Researcher: How does a small helical protein grip a surface where aromatic and aliphatic side chains lie among lysines and arginines? That is the problem at this site on a bacterial DUF1801 domain-containing protein.

The target sequence: MKSVEVDKYLADLDPDRKAALETIRSLIFDTIPGVVETMKYRMPTYELEDVVCAVASQKHYMSLYMDTFLVEKYRSTLGNLDIGKSCIRFKRINDLPLNIVKKILVETVKRKGRA

The starting binder, 63 residues long: SPEEEALVKELLKILASFIGHMEEKGMSKAESYKKKIAEAKTIDQLKDLVYDMSSDLRNHEFQ

Computed backbone of the complex, before any changes:
Amino acid sequence: MKSVEVDKYLADLDPDRKAALETIRSLIFDTIPGVVETMKYRMPTYELEDVVCAVASQKHYMSLYMDTFLVEKYRSTLGNLDIGKSCIRFKRINDLPLNIVKKILVETVKRKGRA
Amino acid sequence: SPEEEALVKELLKILASFIGHMEEKGMSKAESYKKKIAEAKTIDQLKDLVYDMSSDLRNHEFQ
Repeated sequence: MKSVEVDKYLADLDPDRKAALETIRSLIFDTIPGVVETMKYRMPTYELEDVVCAVASQKHYMSLYMDTFLVEKYRSTLGNLDIGKSCIRFKRINDLPLNIVKKILVETVKRKGRA
Repeated sequence: SPEEEALVKELLKILASFIGHMEEKGMSKAESYKKKIAEAKTIDQLKDLVYDMSSDLRNHEFQ
């Protein structure tokens, strides 16, 4: 179920940032139908039992937080993106390989289902 | 401007909430962030602090 607090967060963004984060939001709900959307630490946060991923709009880039181990596993396929300890940074949605993001989300959910 | 003043007030509320979360979790960085908040002079500095503190809180959560 979509969060009203996340709706407000997105509404306050510049149009290009709003559109980019809405694309990622749709990918998350399409990939993980039972996911719970919340606002935590002023970030849209996505959980099944614990955190699966989170997104943030920053001054010069957007950040996508996902499982650190899986981000490292797929690092070579994430292109030239700036990958920090816990986040993938991108300036435009087209710079983010959504097929790889989806793979990471699927594998994150599979690991949680095995627990 | 009234719009900028409203944004500053909102950012300060967020930062105060983050300080509370850091203190609840025993994070020593809370004290240095309080100083940085008090010293901030621009909206951009406040926004940078929101990013930095939210990132530290998220990282603490992941260990």

Modeller: It must cover the greasy groups while accommodating the charges. Every structure and binding outcome here is computed, not measured.

Researcher: The first round changes binder serine 54 to threonine. The serine, in helix 3, grazes target Tyr41 and Met43.

Modeller: The variant is predicted to bind more weakly, and no reliable pose emerges. There may be too little room for a branched side chain. We keep serine.

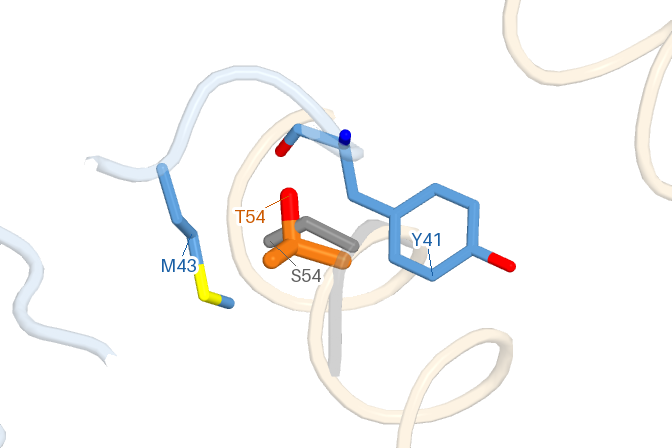
Binder serine 54 to threonine, overlaid on the earlier pose by target Tyr41 and Met43, with the old side chain gray, the new orange and target residues blue. Dashes in these pictures mark polar contacts in a single prediction; a bond that most other predictions lack is treated as absent in the text.

Researcher: What about binder histidine 21 to leucine? This helix 1 histidine rests against target Tyr41.

Modeller: That is predicted to be beneficial, and gives the best design so far. Leucine also rests on Tyr41, and its nonpolar surface probably suits the ring better.

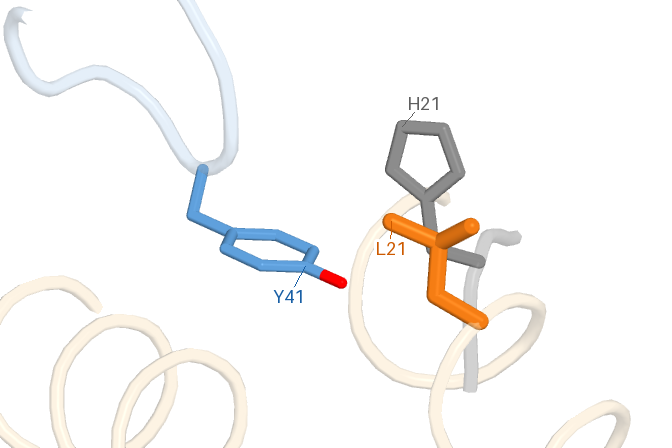
Binder histidine 21 to leucine, with target Tyr41.

Researcher: Next come binder serine 17 to glutamate and asparagine 59 to glutamate. Ser17 has no lasting target contact, while Asn59 hydrogen-bonds to target Ser86.

Modeller: The pair is predicted to bind much more tightly, so both carry forward. Binder Glu59 lies against target Tyr65, and Glu17 still has no steady partner. Negative charge may suit this basic site, but neither substitution can be credited alone.

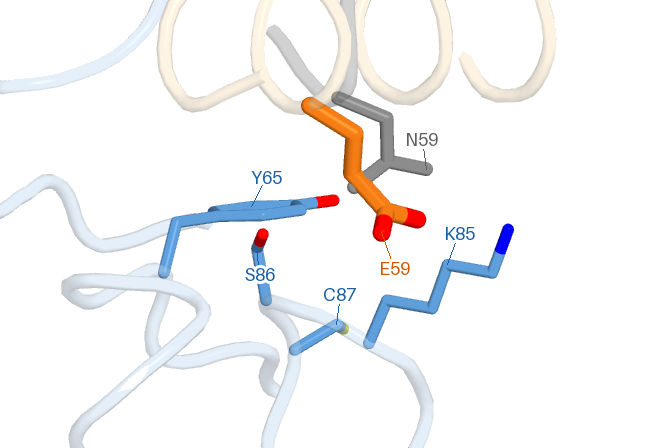
Binder asparagine 59 to glutamate, with target Tyr65, Lys85, Ser86 and Cys87.

Researcher: And binder phenylalanine 18 to tyrosine? Its ring, on helix 1, contacts target Tyr41 and Arg42.

Modeller: It is predicted to be neutral, so phenylalanine stays. Tyrosine keeps the Arg42 contact and hydrogen-bonds to the Tyr41 backbone, perhaps only repaying the cost of taking its hydroxyl out of water.

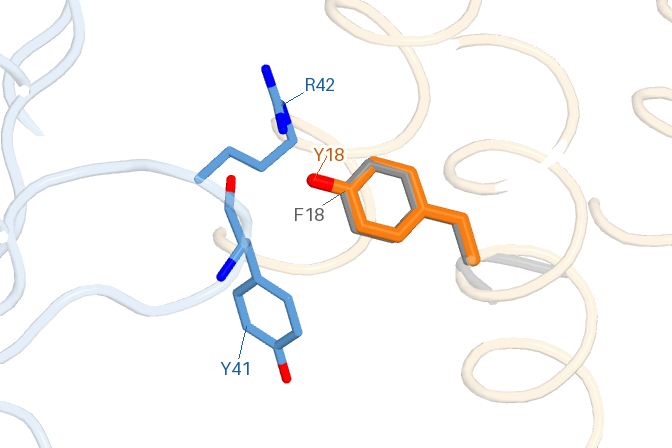
Binder phenylalanine 18 to tyrosine, with target Tyr41 and Arg42.

Researcher: Now binder serine 55 to glutamate and arginine 58 to methionine, both in helix 3. Ser55 hydrogen-bonds to target Tyr65. Arg58 lies against target Tyr41, Met43, Thr45, Ala54 and Tyr65, hydrogen-bonding to Thr45.

Modeller: This is predicted to bind more tightly and becomes the best design so far. Binder Glu55 leans on target Tyr65 and forms a salt bridge with target Arg89. Met58 keeps arginine's neighbours without the hydrogen bond, plausibly sparing a largely nonpolar pocket a charge. Either substitution could be responsible.

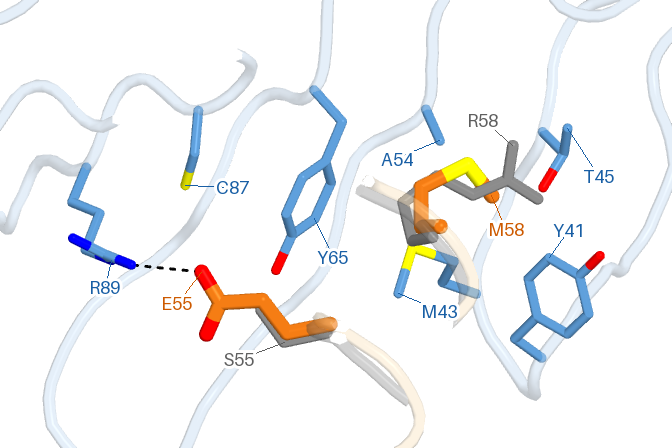
Binder arginine 58 to methionine and serine 55 to glutamate, with target Tyr41, Met43, Thr45, Ala54, Tyr65 and Arg89.

Researcher: Suppose we take binder glutamate 55 to aspartate, shortening the residue that meets target Tyr65 and Arg89.

Modeller: Predicted binding is essentially unchanged, and glutamate stays. Aspartate retains both contacts and hydrogen-bonds to Tyr65, so either acid seems able to reach.

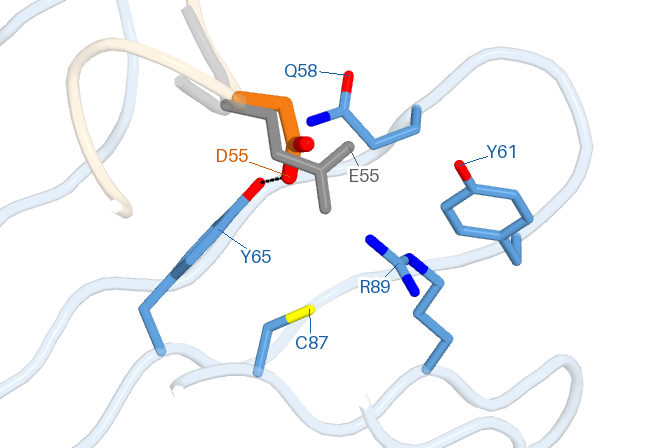
Binder glutamate 55 to aspartate, with target Tyr65 and Arg89.

Researcher: What of binder phenylalanine 18 to isoleucine with glutamate 55 to glutamine? Phe18 touches target Tyr41 and Arg42, and Glu55 pairs with target Arg89.

Modeller: Together they are predicted to be strongly deleterious, and are dropped. Binder Ile18 loses steady contact. Gln55 hydrogen-bonds to target Gln58, Tyr61 and Arg89, but cannot form a salt bridge. Losing the ring, the charge or both could explain it.

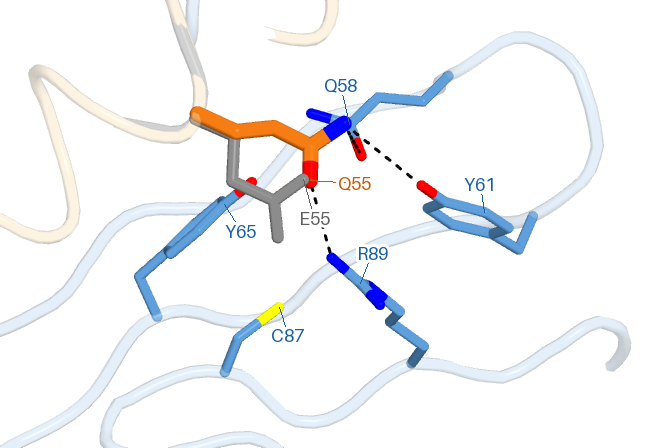
Binder glutamate 55 to glutamine, with target Gln58, Tyr61, Tyr65 and Arg89.

Researcher: Then binder tyrosine 51 to glutamate with glutamate 55 to aspartate? Tyr51 lies against target Gln58 and Lys59, and Glu55 against target Tyr65 and Arg89.

Modeller: The combination is predicted to be neutral and is not adopted. Binder Glu51 touches target Gln58 and hydrogen-bonds to the Lys59 backbone, while Asp55 keeps the salt bridge. Position 51 apparently does not need a ring.

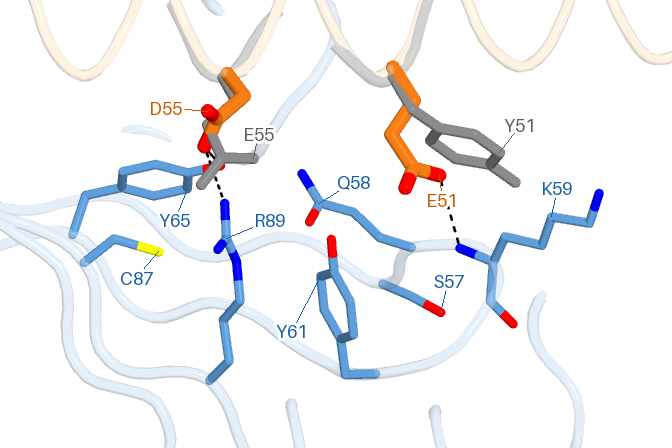
Binder glutamate 55 to aspartate and tyrosine 51 to glutamate, with target Gln58, Lys59, Tyr65 and Arg89.

Researcher: Consider binder serine 54 to tryptophan and glutamate 55 to phenylalanine. Ser54 now sits against target Tyr41, and Glu55 meets target Tyr65 and Arg89.

Modeller: This design is predicted to bind far more weakly, and we discard it. Its placement is uncertain, so new contacts cannot be read. Crowding and loss of the acid are both plausible causes.

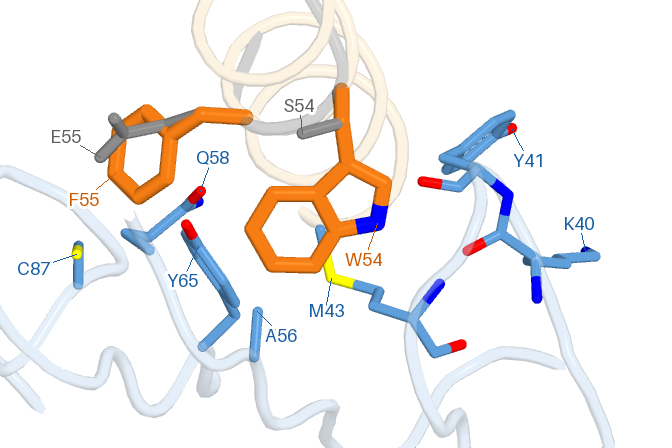
Binder serine 54 to tryptophan and glutamate 55 to phenylalanine, overlaid on the earlier pose by target Tyr41, Met43 and Tyr65.

Researcher: How about binder methionine 58 to glutamate and phenylalanine 62 to methionine? Met58 occupies the pocket around target Met43. Phe62 covers target Val51, Val52, Tyr65, Met66, Asp67 and Ser86, and its backbone hydrogen-bonds to target Thr68.

Modeller: They are predicted to be highly deleterious, so neither stays. Binder Glu58 loses target Thr45 and puts a charge among nonpolar groups. Met62 gains target Cys53 but loses Val52, Asp67 and Thr68. Both changes may contribute.

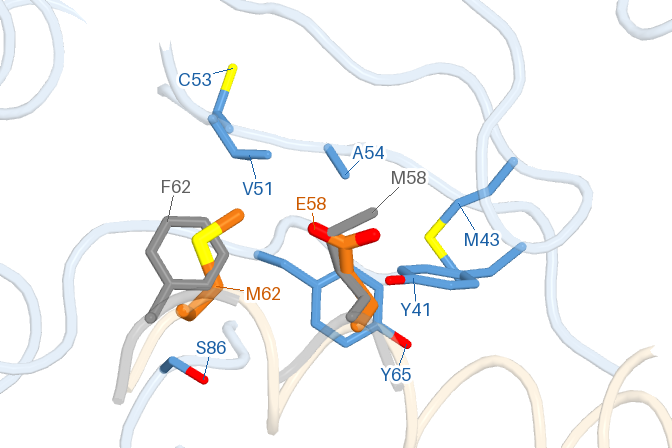
Binder phenylalanine 62 to methionine and methionine 58 to glutamate, with target Tyr41, Met43, Val51, Cys53 and Tyr65.

Researcher: Take binder lysine 25 to tryptophan with serine 54 to tryptophan. Both old residues touch target Tyr41, the lysine also through a hydrogen bond.

Modeller: Much weaker binding is predicted, without a trustworthy pose, and both are dropped. Tryptophan at binder position 54 again looks too bulky, though it never appears alone.

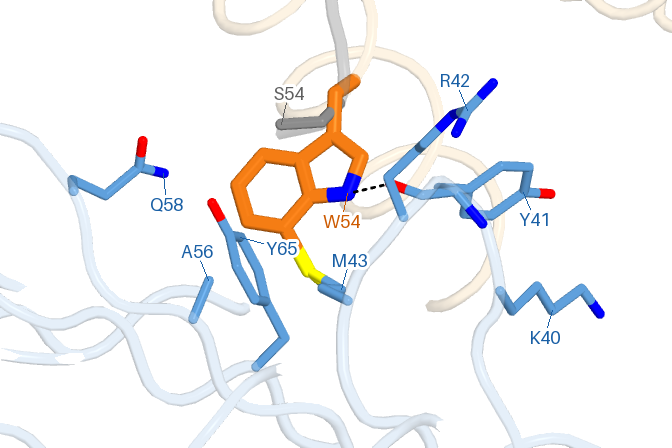
Binder serine 54 to tryptophan, with target Tyr41, Arg42 and Met43.

Researcher: And binder serine 54 to alanine with phenylalanine 62 to histidine? Ser54 touches target Tyr41, and Phe62 spans the patch around target Val51 and Met66.

Modeller: The pair is predicted to bind more weakly and is set aside. Alanine keeps the Tyr41 contact. Histidine hydrogen-bonds to the target's Met66 backbone but leaves Val51, Val52 and Asp67. Poorer nonpolar coverage may be the cause, although the missing serine hydroxyl could matter too.

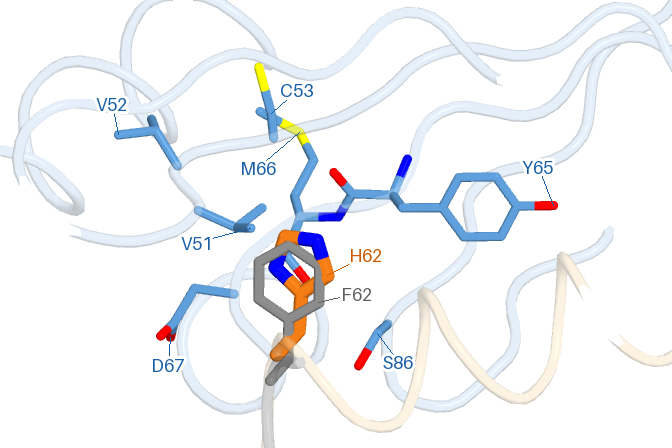
Binder phenylalanine 62 to histidine, with target Val51, Val52, Cys53, Tyr65 and Met66.

Researcher: What follows from binder serine 54 to aspartate and methionine 58 to valine? Both old residues contact target Tyr41, and Met58 reaches across the pocket.

Modeller: The effect is predicted to be severely deleterious, so we keep neither. Binder Asp54 sets a charge against target Tyr41 and Met43, while Val58 falls short of target Thr45 and Ala54. Either the confined charge or an underfilled pocket could be costly.

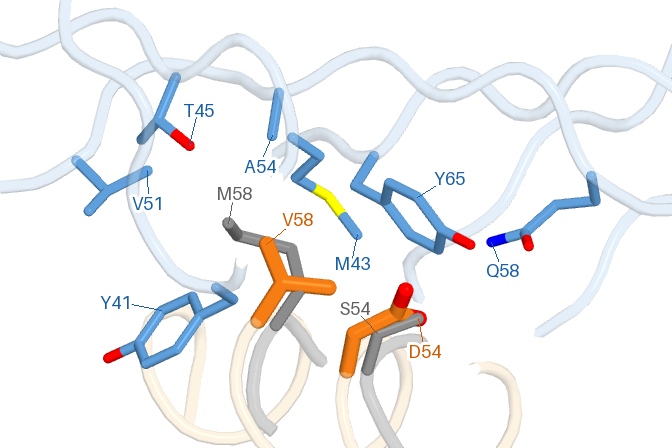
Binder methionine 58 to valine and serine 54 to aspartate, with target Tyr41, Met43, Thr45, Ala54 and Tyr65.

Researcher: Now binder leucine 57 to phenylalanine, another helix 3 residue against target Tyr41.

Modeller: It is predicted to bind much more weakly, and leucine stays. Phenylalanine still touches Tyr41, but binder Lys25 loses its hydrogen bond there, and Ser54 its contact. Binder Glu55 also slips off target Tyr65. The larger ring probably disturbs the fit, despite new salt bridges to target Arg42.

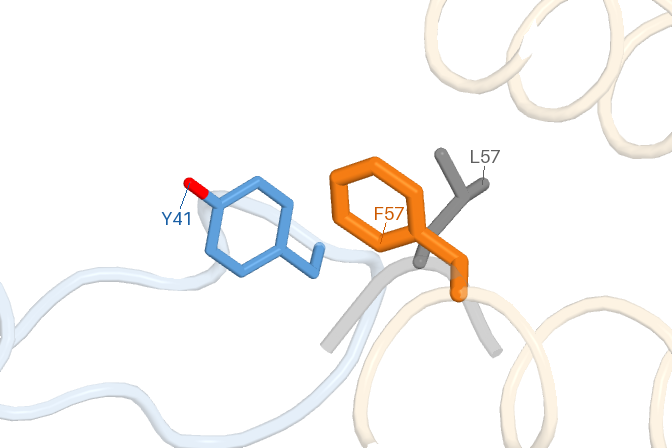
Binder leucine 57 to phenylalanine, with target Tyr41.

Researcher: And binder leucine 21 to valine, which also borders target Tyr41?

Modeller: That is predicted to be neutral, and we retain leucine. Valine only brushes Tyr41, and binder Lys25 loses its hydrogen bond to it, so neither contact seems essential.

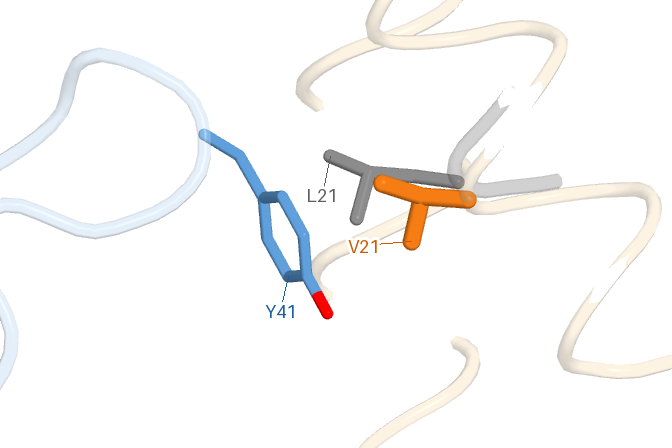
Binder leucine 21 to valine, with target Tyr41.

Researcher: What about binder phenylalanine 18 to tyrosine again, now with Glu55 and Met58 present? The ring still contacts target Tyr41 and Arg42.

Modeller: Predicted binding hardly moves, so phenylalanine remains. Tyrosine lies against Tyr41 and hydrogen-bonds to its backbone and to Arg42. Extra hydrogen bonds evidently need not bring a net gain.

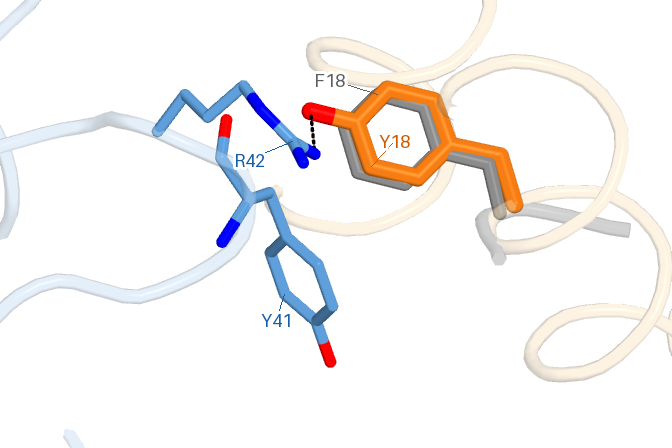
Binder phenylalanine 18 to tyrosine, with target Tyr41 and Arg42.

Researcher: Then binder isoleucine 14 to tryptophan and methionine 58 to tryptophan? Ile14 touches target Arg42, and Met58 fills the pocket.

Modeller: This is predicted to be strongly deleterious and is rejected. Binder Trp14 keeps the Arg42 contact, and Trp58 additionally reaches target Lys40 and Val51. However, binder Ser54, Glu59 and Glu61 lose packing against the target's tyrosines, suggesting that the added bulk displaces them.

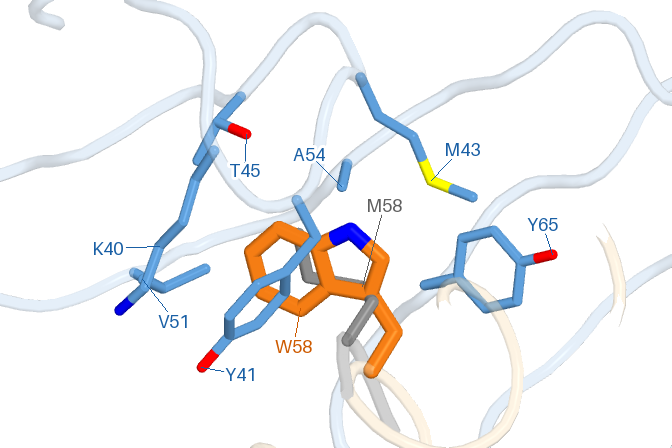
Binder methionine 58 to tryptophan, with target Lys40, Tyr41, Met43, Val51 and Tyr65.

Researcher: Which design is best overall?

Modeller: The one from round five, with binder Glu17, Leu21, Glu55, Met58 and Glu59. It is predicted to bind far more tightly than the starting design, with a confidently modelled interface.

Its sequence: SPEEEALVKELLKILAEFIGLMEEKGMSKAESYKKKIAEAKTIDQLKDLVYDMSEDLMEHEFQ

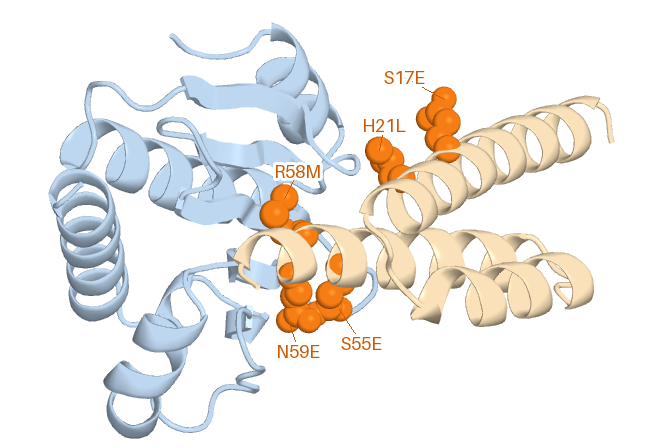
The final complex, with the target pale blue, the binder pale orange and side chains that differ from the start as orange spheres.

Researcher: So what does this target want from a binder?

Modeller: The predictions favor a snug collar around target Tyr41: an aromatic ring at binder position 18, an aliphatic residue at 21, serine at 54 and leucine at 57. They favor methionine at 58 for the pocket around target Met43, and phenylalanine at 62 over target Val51 and Met66. Acids suit the margins, with binder Asp48 meeting target Lys59, Glu55 meeting Arg89, Glu59 lying on Tyr65 and Glu61 meeting Lys40.

They disfavor extra bulk at binder positions 54 and 57, valine, glutamate or tryptophan at 58, and methionine or histidine at 62. The evidence for positions 55, 58 and 62, and for needing a ring at 18, comes mostly from paired substitutions, so those preferences are less certain.